The target is a DUF6894 domain-containing protein from Alphaproteobacteria, and the sequence shown may be a single domain of it. Its binding site combines a hydrophobic patch between a helix and strands with nearby polar and charged groups.

Target sequence: MAQYFLHVHNGTGFTRDEEGQDFADLTAARIGAIDGIRSILSEEVRSGALDLAGQVEVTDAAGHIALTLPFEEAVEIHRRSTTIEESL

The starting design is a helical minibinder of 87 residues: MSSEEKLEKKAEELFSGSAFRRAAVFKEFGPEFPGKEKMEVLHELNKAAKELEARGETEKAKEIREKKRKAQKEIIDEFLEYVAKKQ

Predicted starting complex, target first:
């Protein structure tokens, strides 16, 4: 178990994780960061927007960066497919 | 739940939610939201309280935490007023 802090960089700047969270290892912290990104993106999509400009900065308790995860790495986006007839 | 109750829950997420939820609230209400800079003051107060606790100065740490709590309520009230004016 190790404590990691999942800080968020986006268009409004830097948002600090004040509390941190215990994870089994860095892989678990990466999964937690992915889940967090998907949560904010899904809420944004409900309002008609999808903004991938951002990243999560994972640090240990001393503030050392262990991982940086861009928002786009948390999702797969399929564009440029042939336009399919819209269900009318 | 009323629209006002939903907004109050979003305001509370500024302090009790994860950094993801706080970042989402800041983005939703944009650079015009006056409370973002005040959130940095809360960070400094929290850091000061933790340092005082580490030194065993529990009474001083409690005073700082109370100051932080009052500042949090002020930010929530400002957020609710800001959103109400934009409606």
């Amino acid at each position: 178990m190790a404590q990691y802090f999942l800080h968020v960089h986006n268009g409004t700047g830097f948002t600090r994780d004040e509390e941190g969270q215990d994870f089994a290892d860095l892989t678990a912290a990466r999964i937690g960061a992915i889940d967090g990104i998907r949560s904010i993106l899904s809420e944004e999509v409900r309002s008609g927007a999808l903004d991938l400009a951002g990243q999560v900065e994972v640090t240990d308790a001393a503030g050392h960066i262990a991982l940086t995860l861009p928002f786009e790495e948390a999702v797969e986006i399929h564009r440029r497919s042939t336009t399919i007839e819209e269900s009318l | 739940m009323s629209s006002e109750e939903k907004l109050e829950k979003k305001a509370e997420e500024l302090f009790s939610g994860s950094a993801f939820r706080r970042a989402a609230v800041f983005k939703e209400f944009g650079p015009e939201f006056p409370g973002k800079e005040k959130m940095e003051v809360l960070h400094e107060l929290n850091k000061a309280a933790k340092e005082l606790e580490a030194r065993g100065e529990t009474e001083k740490a409690k005073e700082i935490r109370e100051k932080k709590r009052k500042a949090q309520k002020e930010i929530i009230d400002e957020f609710l007023e800001y959103v109400a004016k934009k409606q």

All structures and binding effects described here are computed predictions rather than laboratory measurements. Each variant makes replacements in the binder and is compared with the parent sequence, meaning the best design up to that point.

## Variant 1: Ala23Ser

The predicted effect of Ala23Ser on binding is strongly negative. Ala23, on binder helix 2, rests against target Val8 and Thr15, and with serine the binder has no reliable placement. A hydroxyl is probably costly to bury there.

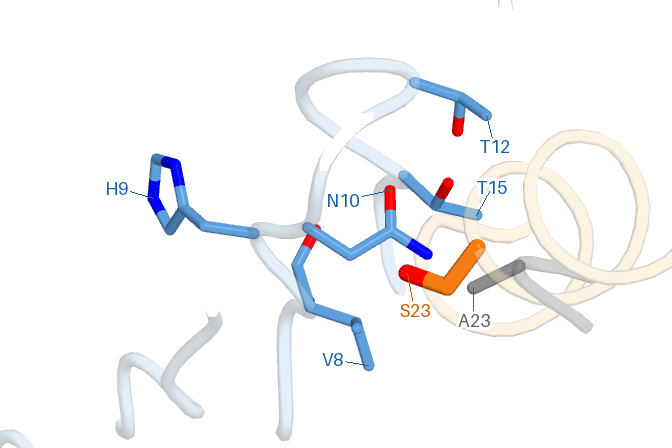
Ala23Ser is overlaid on the parent pose near target Val8 and Thr15, with the old side chain gray, the new one orange and target residues blue. Each close-up shows one of several predicted models, with close polar atoms joined by dashes; the text counts only contacts that most of the models share.

## Variant 2: Phe20Trp

Our model estimates that Phe20Trp greatly diminishes binding. Phe20, on binder helix 2, nestles among target Leu6, Val8, Ala33, Gly36, Ile37, Ile40 and Val56. Tryptophan yields no convincing complex, suggesting that its larger ring does not fit this hydrophobic pocket.

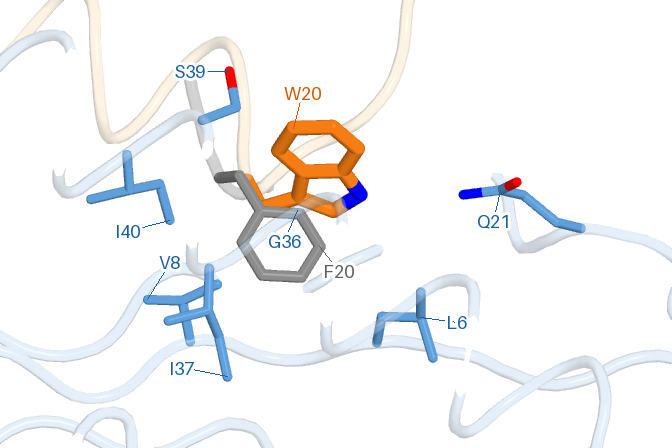
Phe20Trp is shown with target Leu6, Val8, Ile37 and Ile40.

## Variant 3: Lys27Arg

For Lys27Arg, predicted binding to the target is lower. Lys27, on binder helix 2, lies against target Thr12 and forms salt bridges with target Glu44 and Asp51. Arginine keeps the charge but leaves the docking uncertain, so lysine's compact tip may matter too.

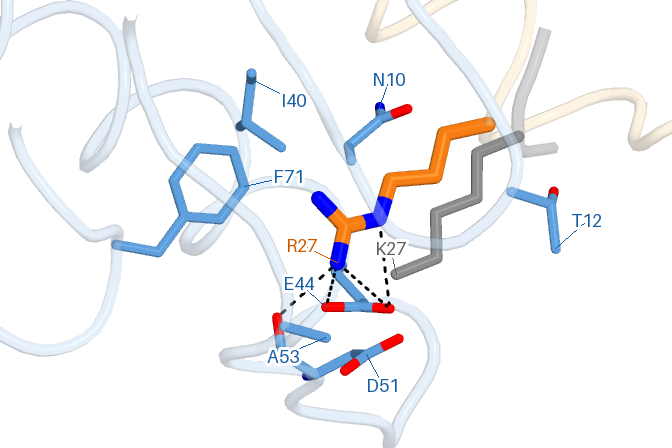
Lys27Arg is shown with target Thr12, Glu44 and Asp51.

## Variant 4: Lys36Gln

Honestly, the Lys36Gln mutant looks like an improvement in the model. On binder helix 3, lysine only grazes target Thr12 and Phe14. Glutamine hydrogen-bonds to target Thr12 and Thr15 and fits along Thr12, Gly13 and Phe14. Its amide can both donate and accept hydrogen bonds, which plausibly suits this stretch of loop and strand. Although binder Phe26 loses its packing against target Thr15, this variant becomes the parent sequence.

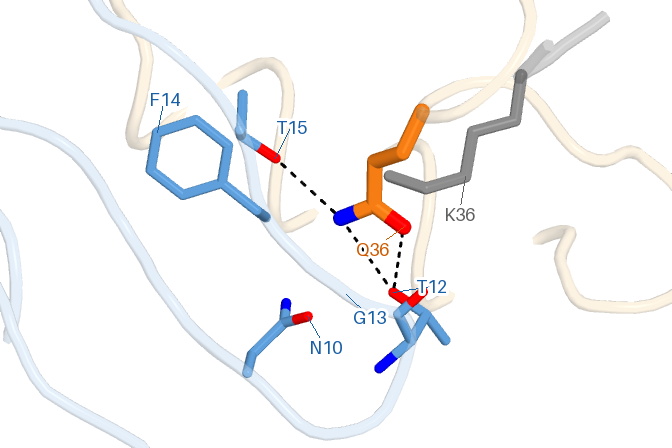
Lys36Gln is shown with target Thr12, Gly13, Phe14 and Thr15.

## Variant 5: Gln36Thr/Glu40Asp

The computed effect of Gln36Thr/Glu40Asp on binding is negative. On binder helix 3, Asp40 preserves the salt bridge to target Arg16, whereas Thr36 holds none of glutamine's contacts. Threonine's shorter reach is the likelier cause, though the replacements are not tested separately.

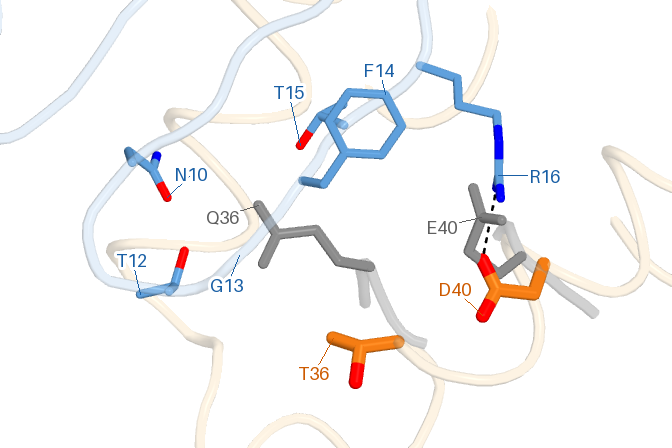
Gln36Thr/Glu40Asp is shown with target Thr12, Thr15 and Arg16.

## Variant 6: Ala23Arg

Our model estimates that Ala23Arg sharply weakens binding. In the parent sequence, Ala23 touches target Val8 and Thr15, and its backbone hydrogen-bonds to target Asn10. No dependable complex emerges with arginine, whose long, charged side chain probably lacks room.

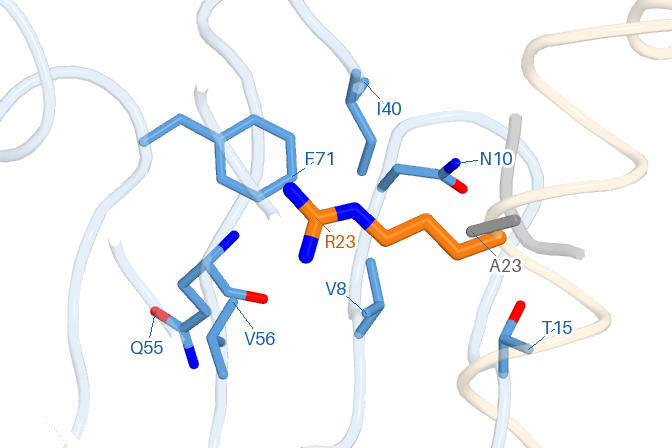
Ala23Arg is overlaid on the parent pose near target Val8, Asn10 and Thr15.

## Variant 7: Arg21Val/Ala23Met

For Arg21Val/Ala23Met, predicted binding is much lower. Binder Arg21 only brushes target Glu43, while binder Ala23 sits closely against the target's strands, and the variant cannot be placed reliably. Crowding by methionine would fit the earlier results at position 23, but valine may also contribute.

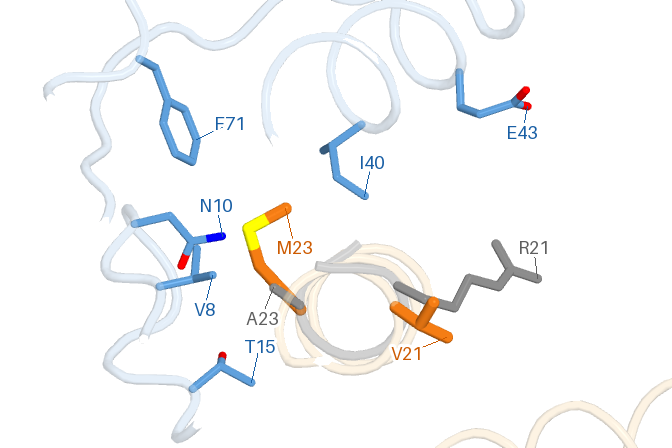
Arg21Val/Ala23Met is shown with target Val8, Thr15 and Glu43.

## Variant 8: Phe26Asn

The Phe26Asn mutant looks like a step backward in the prediction. On binder helix 2, a ring that skims target Thr12 and Thr15 gives way to an amide that hydrogen-bonds to Thr15. However, binder Gln36 loses its bond to target Thr12 and its contact with target Phe14, and binder Lys27 shifts from target Thr12 to Asn10. The new bond apparently does not repay these disturbances.

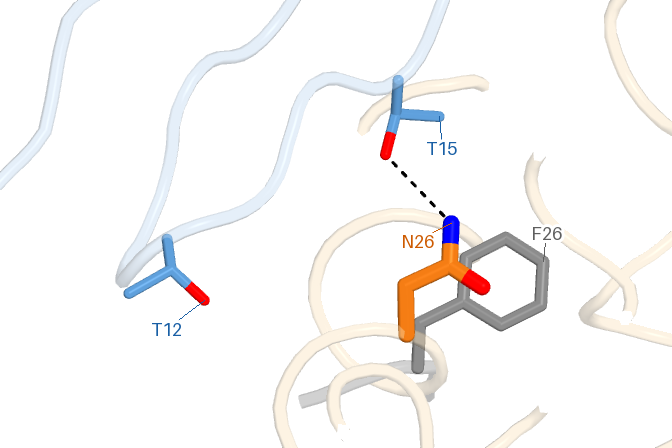
Phe26Asn is shown with target Thr12 and Thr15.

## Variant 9: Phe20Trp/Arg22Asn

The modelled effect of Phe20Trp/Arg22Asn on binding is strongly negative. In the parent sequence, Phe20 fills the pocket and Arg22 hydrogen-bonds to the backbone of target Arg16. The variant has no credible docking. Tryptophan is already damaging alone, so this says little about asparagine.

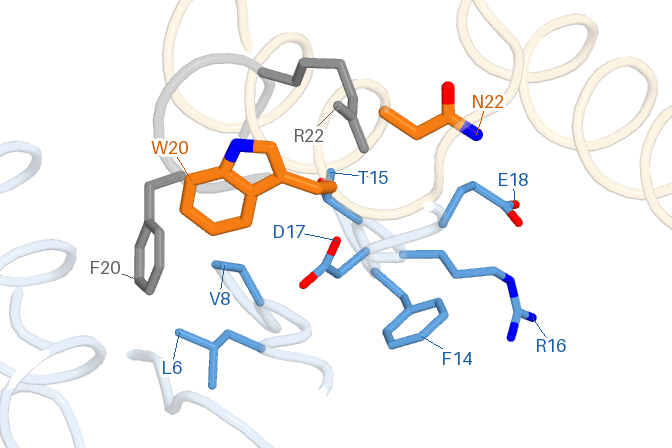
Phe20Trp/Arg22Asn is overlaid on the parent pose near target Leu6, Val8 and Arg16.

## Variant 10: Phe20Lys/Gln36Tyr

Our model estimates that Phe20Lys/Gln36Tyr severely diminishes binding. The binder gives up both its pocket-filling ring and the amide that bonds to target Thr12 and Thr15, and its position becomes uncertain. Burying lysine's charge is probably costly, though tyrosine may share responsibility.

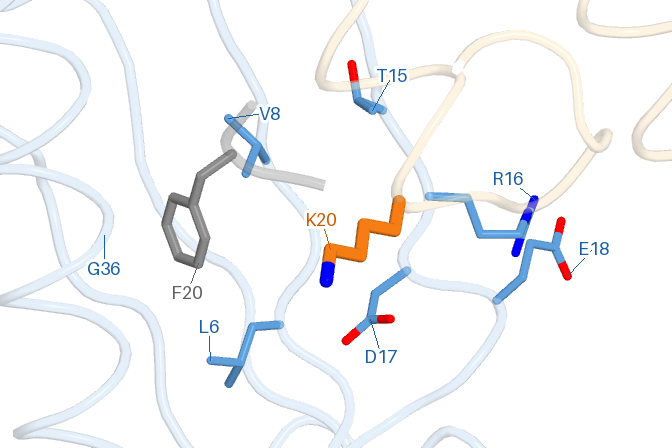
Phe20Lys is overlaid on the parent pose near target Leu6, Val8 and Gly36.

## Variant 11: Val25Ile/Val83Ala

For Val25Ile/Val83Ala, predicted binding is much higher. Neither position, on binder helices 2 and 4 respectively, has a lasting target contact before or after. Elsewhere, binder Gln36 gains a hydrogen bond to target Asn10, while binder Glu40 approaches the like-charged target Glu18. A subtle repacking of the helices is possible, but the contacts do not fully explain so large a gain. Both replacements enter the parent sequence.

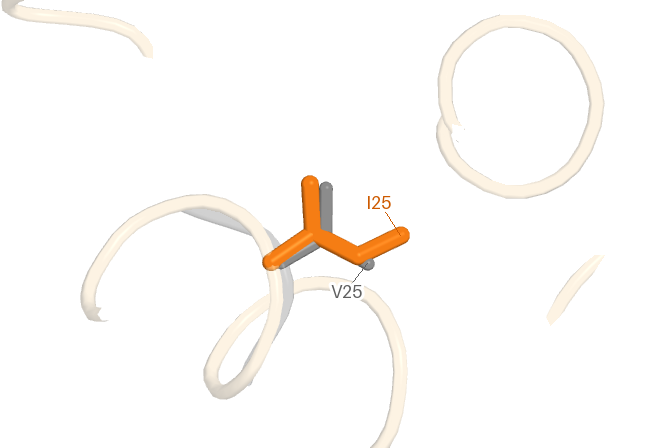
Val25Ile is shown with no target residue close enough to draw.

## Variant 12: Gln36Ser/Asn46Gln

Honestly, the modelled Gln36Ser/Asn46Gln mutant looks like a step backward. Binder Gln36 hydrogen-bonds to target Asn10, Thr12, Thr15 and the Gly13 backbone, whereas serine bonds only to the backbone of target Phe14. Binder position 46 makes no persistent target contact either way, so the lost network is the likelier explanation.

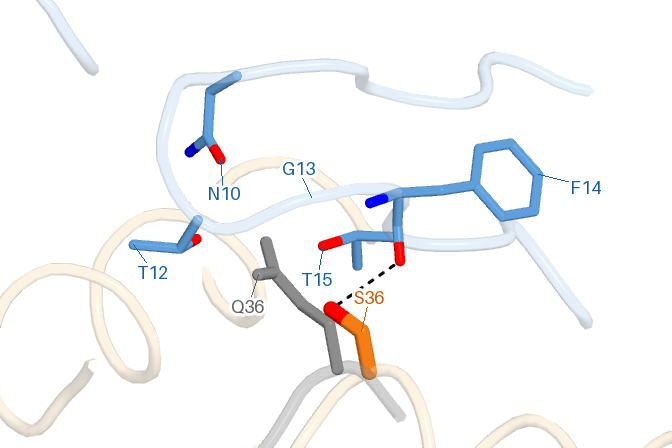
Gln36Ser is shown with target Asn10, Thr12, Phe14 and Thr15.

## Variant 13: Ala23Asp

The predicted effect of Ala23Asp on binding is severely negative. A carboxylate takes the place where alanine meets target Val8 and Thr15, and no trustworthy complex results. As with serine and arginine, added size and polarity both seem unwelcome.

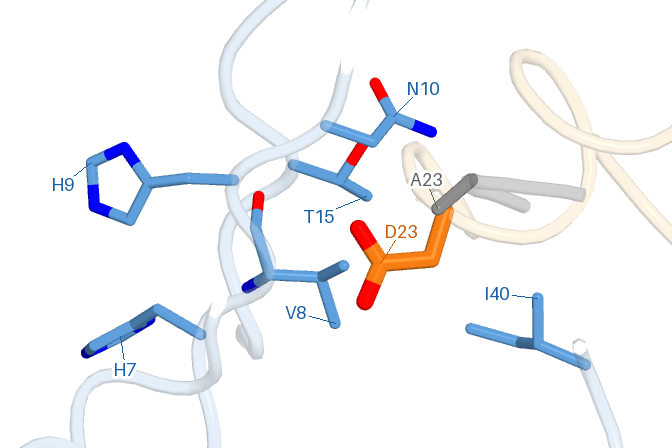
Ala23Asp is overlaid on the parent pose near target Val8, Asn10 and Thr15.

## Variant 14: Arg21Met

Our model estimates that Arg21Met diminishes binding. The light contact from binder helix 2 to target Glu43 disappears, and binder Gln36 loses its hydrogen bonds to target Asn10 and the Gly13 backbone. Arginine's attraction to the nearby acid may help orient the binder.

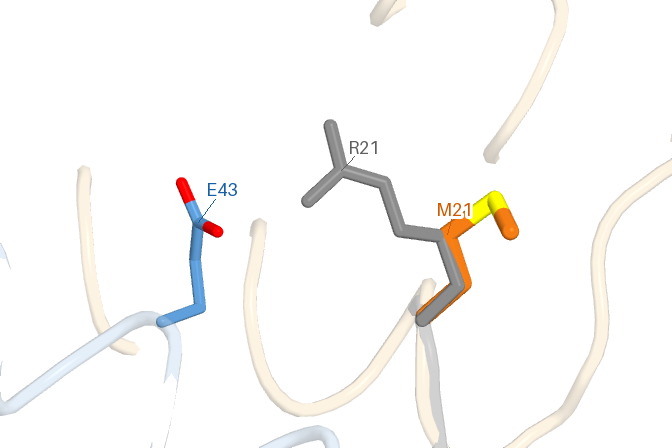
Arg21Met is shown with target Glu43.

## Variant 15: Arg22Asp/Phe26Tyr

For Arg22Asp/Phe26Tyr, computed binding is far lower. In the parent sequence, Arg22 bonds to the backbone of target Arg16 and Phe26 grazes target Thr12, but the variant's placement is unresolved. Aspartate cannot donate arginine's hydrogen bond and may be repelled by target Asp17 and Glu18. Tyrosine's share is unknown.

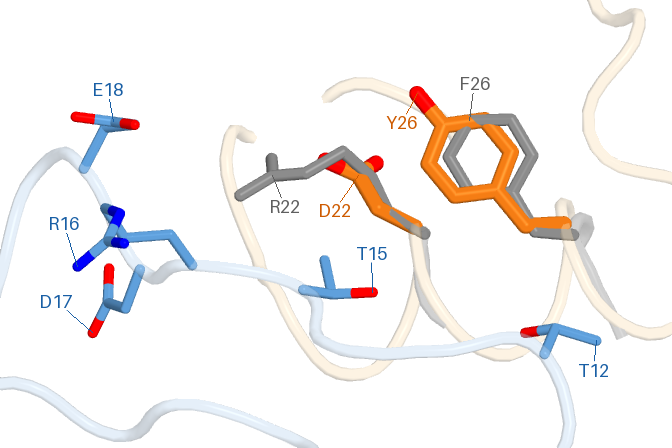
Arg22Asp/Phe26Tyr is shown with target Thr12, Arg16, Asp17 and Glu18.

## Variant 16: Gln36Ser/His43Asn

The Gln36Ser/His43Asn mutant looks like a large step backward in the model. Serine again trades glutamine's network for a bond to the backbone of target Phe14. Binder Asn43 still touches target Glu18 but lacks histidine's hydrogen bond to it and its packing against target Arg16. Binder Glu40 also loses contact with target Phe14. Shortening both side chains probably loosens helix 3 along its length.

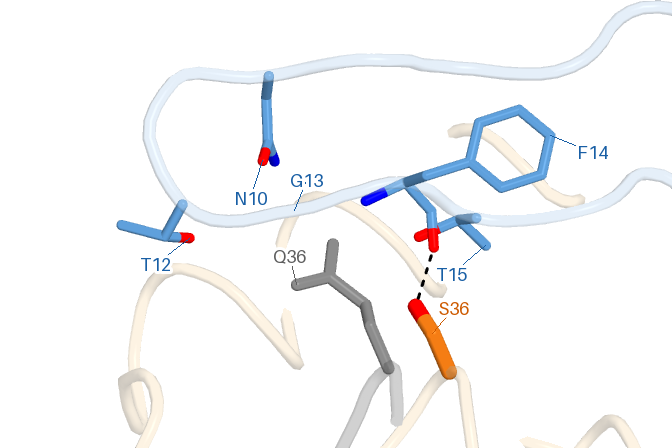
Gln36Ser is shown beside target Asn10, Gly13 and Phe14.

## Variant 17: Phe20Asp/Lys27Arg

The expected effect of Phe20Asp/Lys27Arg on binding is strongly negative. Both the binder's hydrophobic anchor and its link to target Glu44 and Asp51 are altered, and no clear binding mode remains. Arginine is unfavorable alone, and a charge in the nonpolar pocket probably deepens the loss.

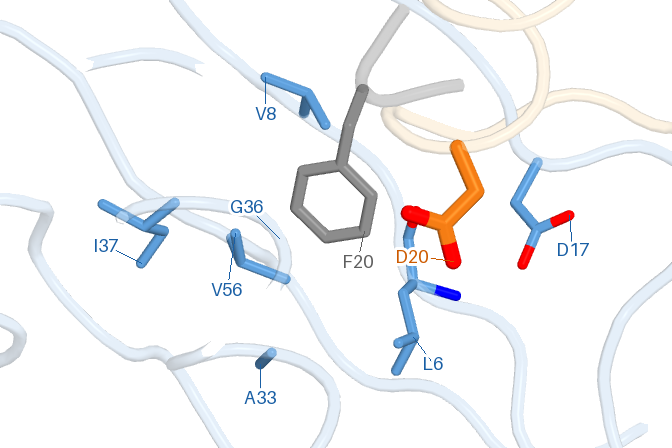
Phe20Asp is overlaid on the parent pose near target Leu6, Val8 and Val56.

## Variant 18: Glu4Lys/Phe26Trp

Our model estimates that Glu4Lys/Phe26Trp boosts binding. Position 4, on binder helix 1, has no stable target contact with either residue. Binder Trp26 lightly touches target Thr12 and Thr15, where phenylalanine reaches only Thr12. Binder Arg22 gains packing against target Thr15, while binder His43 loses packing against target Glu18 but keeps its hydrogen bond. The broader ring or the changed surface charge could be responsible, and both replacements are kept.

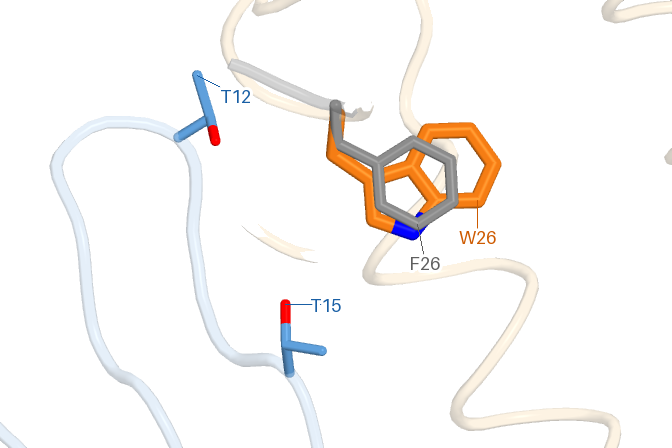
Phe26Trp is shown with target Thr12 and Thr15.

## What the target wants from a binder

The best design carries Glu4Lys/Val25Ile/Phe26Trp/Lys36Gln/Val83Ala. Its interface is modelled with confidence, and it is predicted to bind far better than the starting design.

Final sequence: MSSKEKLEKKAEELFSGSAFRRAAIWKEFGPEFPGQEKMEVLHELNKAAKELEARGETEKAKEIREKKRKAQKEIIDEFLEYAAKKQ

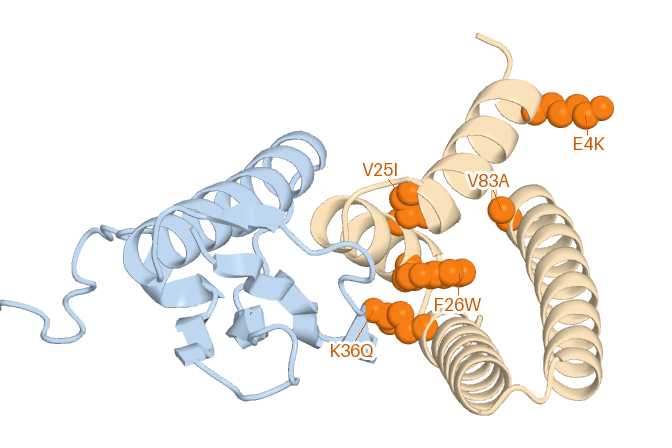
The final complex is shown with the target pale blue, the binder pale orange and side chains that differ from the start as orange spheres.

On binder helix 2, the predictions favor phenylalanine at position 20 for the hydrophobic pocket and a small, nonpolar alanine at 23 against target Val8 and Thr15. Around this core they favor lysine at 27 for target Glu44 and Asp51, arginine at 21 near target Glu43, and probably arginine at 22 for the backbone of target Arg16.

On binder helix 3, they favor polar side chains with enough reach. Glutamine at 36, which bonds along the target from Asn10 to Thr15, is the only gain traced to a single replacement. An acid at binder position 40 pairs with target Arg16, and histidine at 43 bonds to target Glu18. Outside the main contacts, the binder benefits from Ile25 with Ala83 and from Lys4 with Trp26, each supported only as a pair.

The predictions argue against enlarging or charging binder position 20, adding bulk or polarity at 23, putting asparagine at 26, and shortening 36. Even conservative replacements at 20, 23 and 27 fare poorly, so this site appears to select for shape as well as chemistry.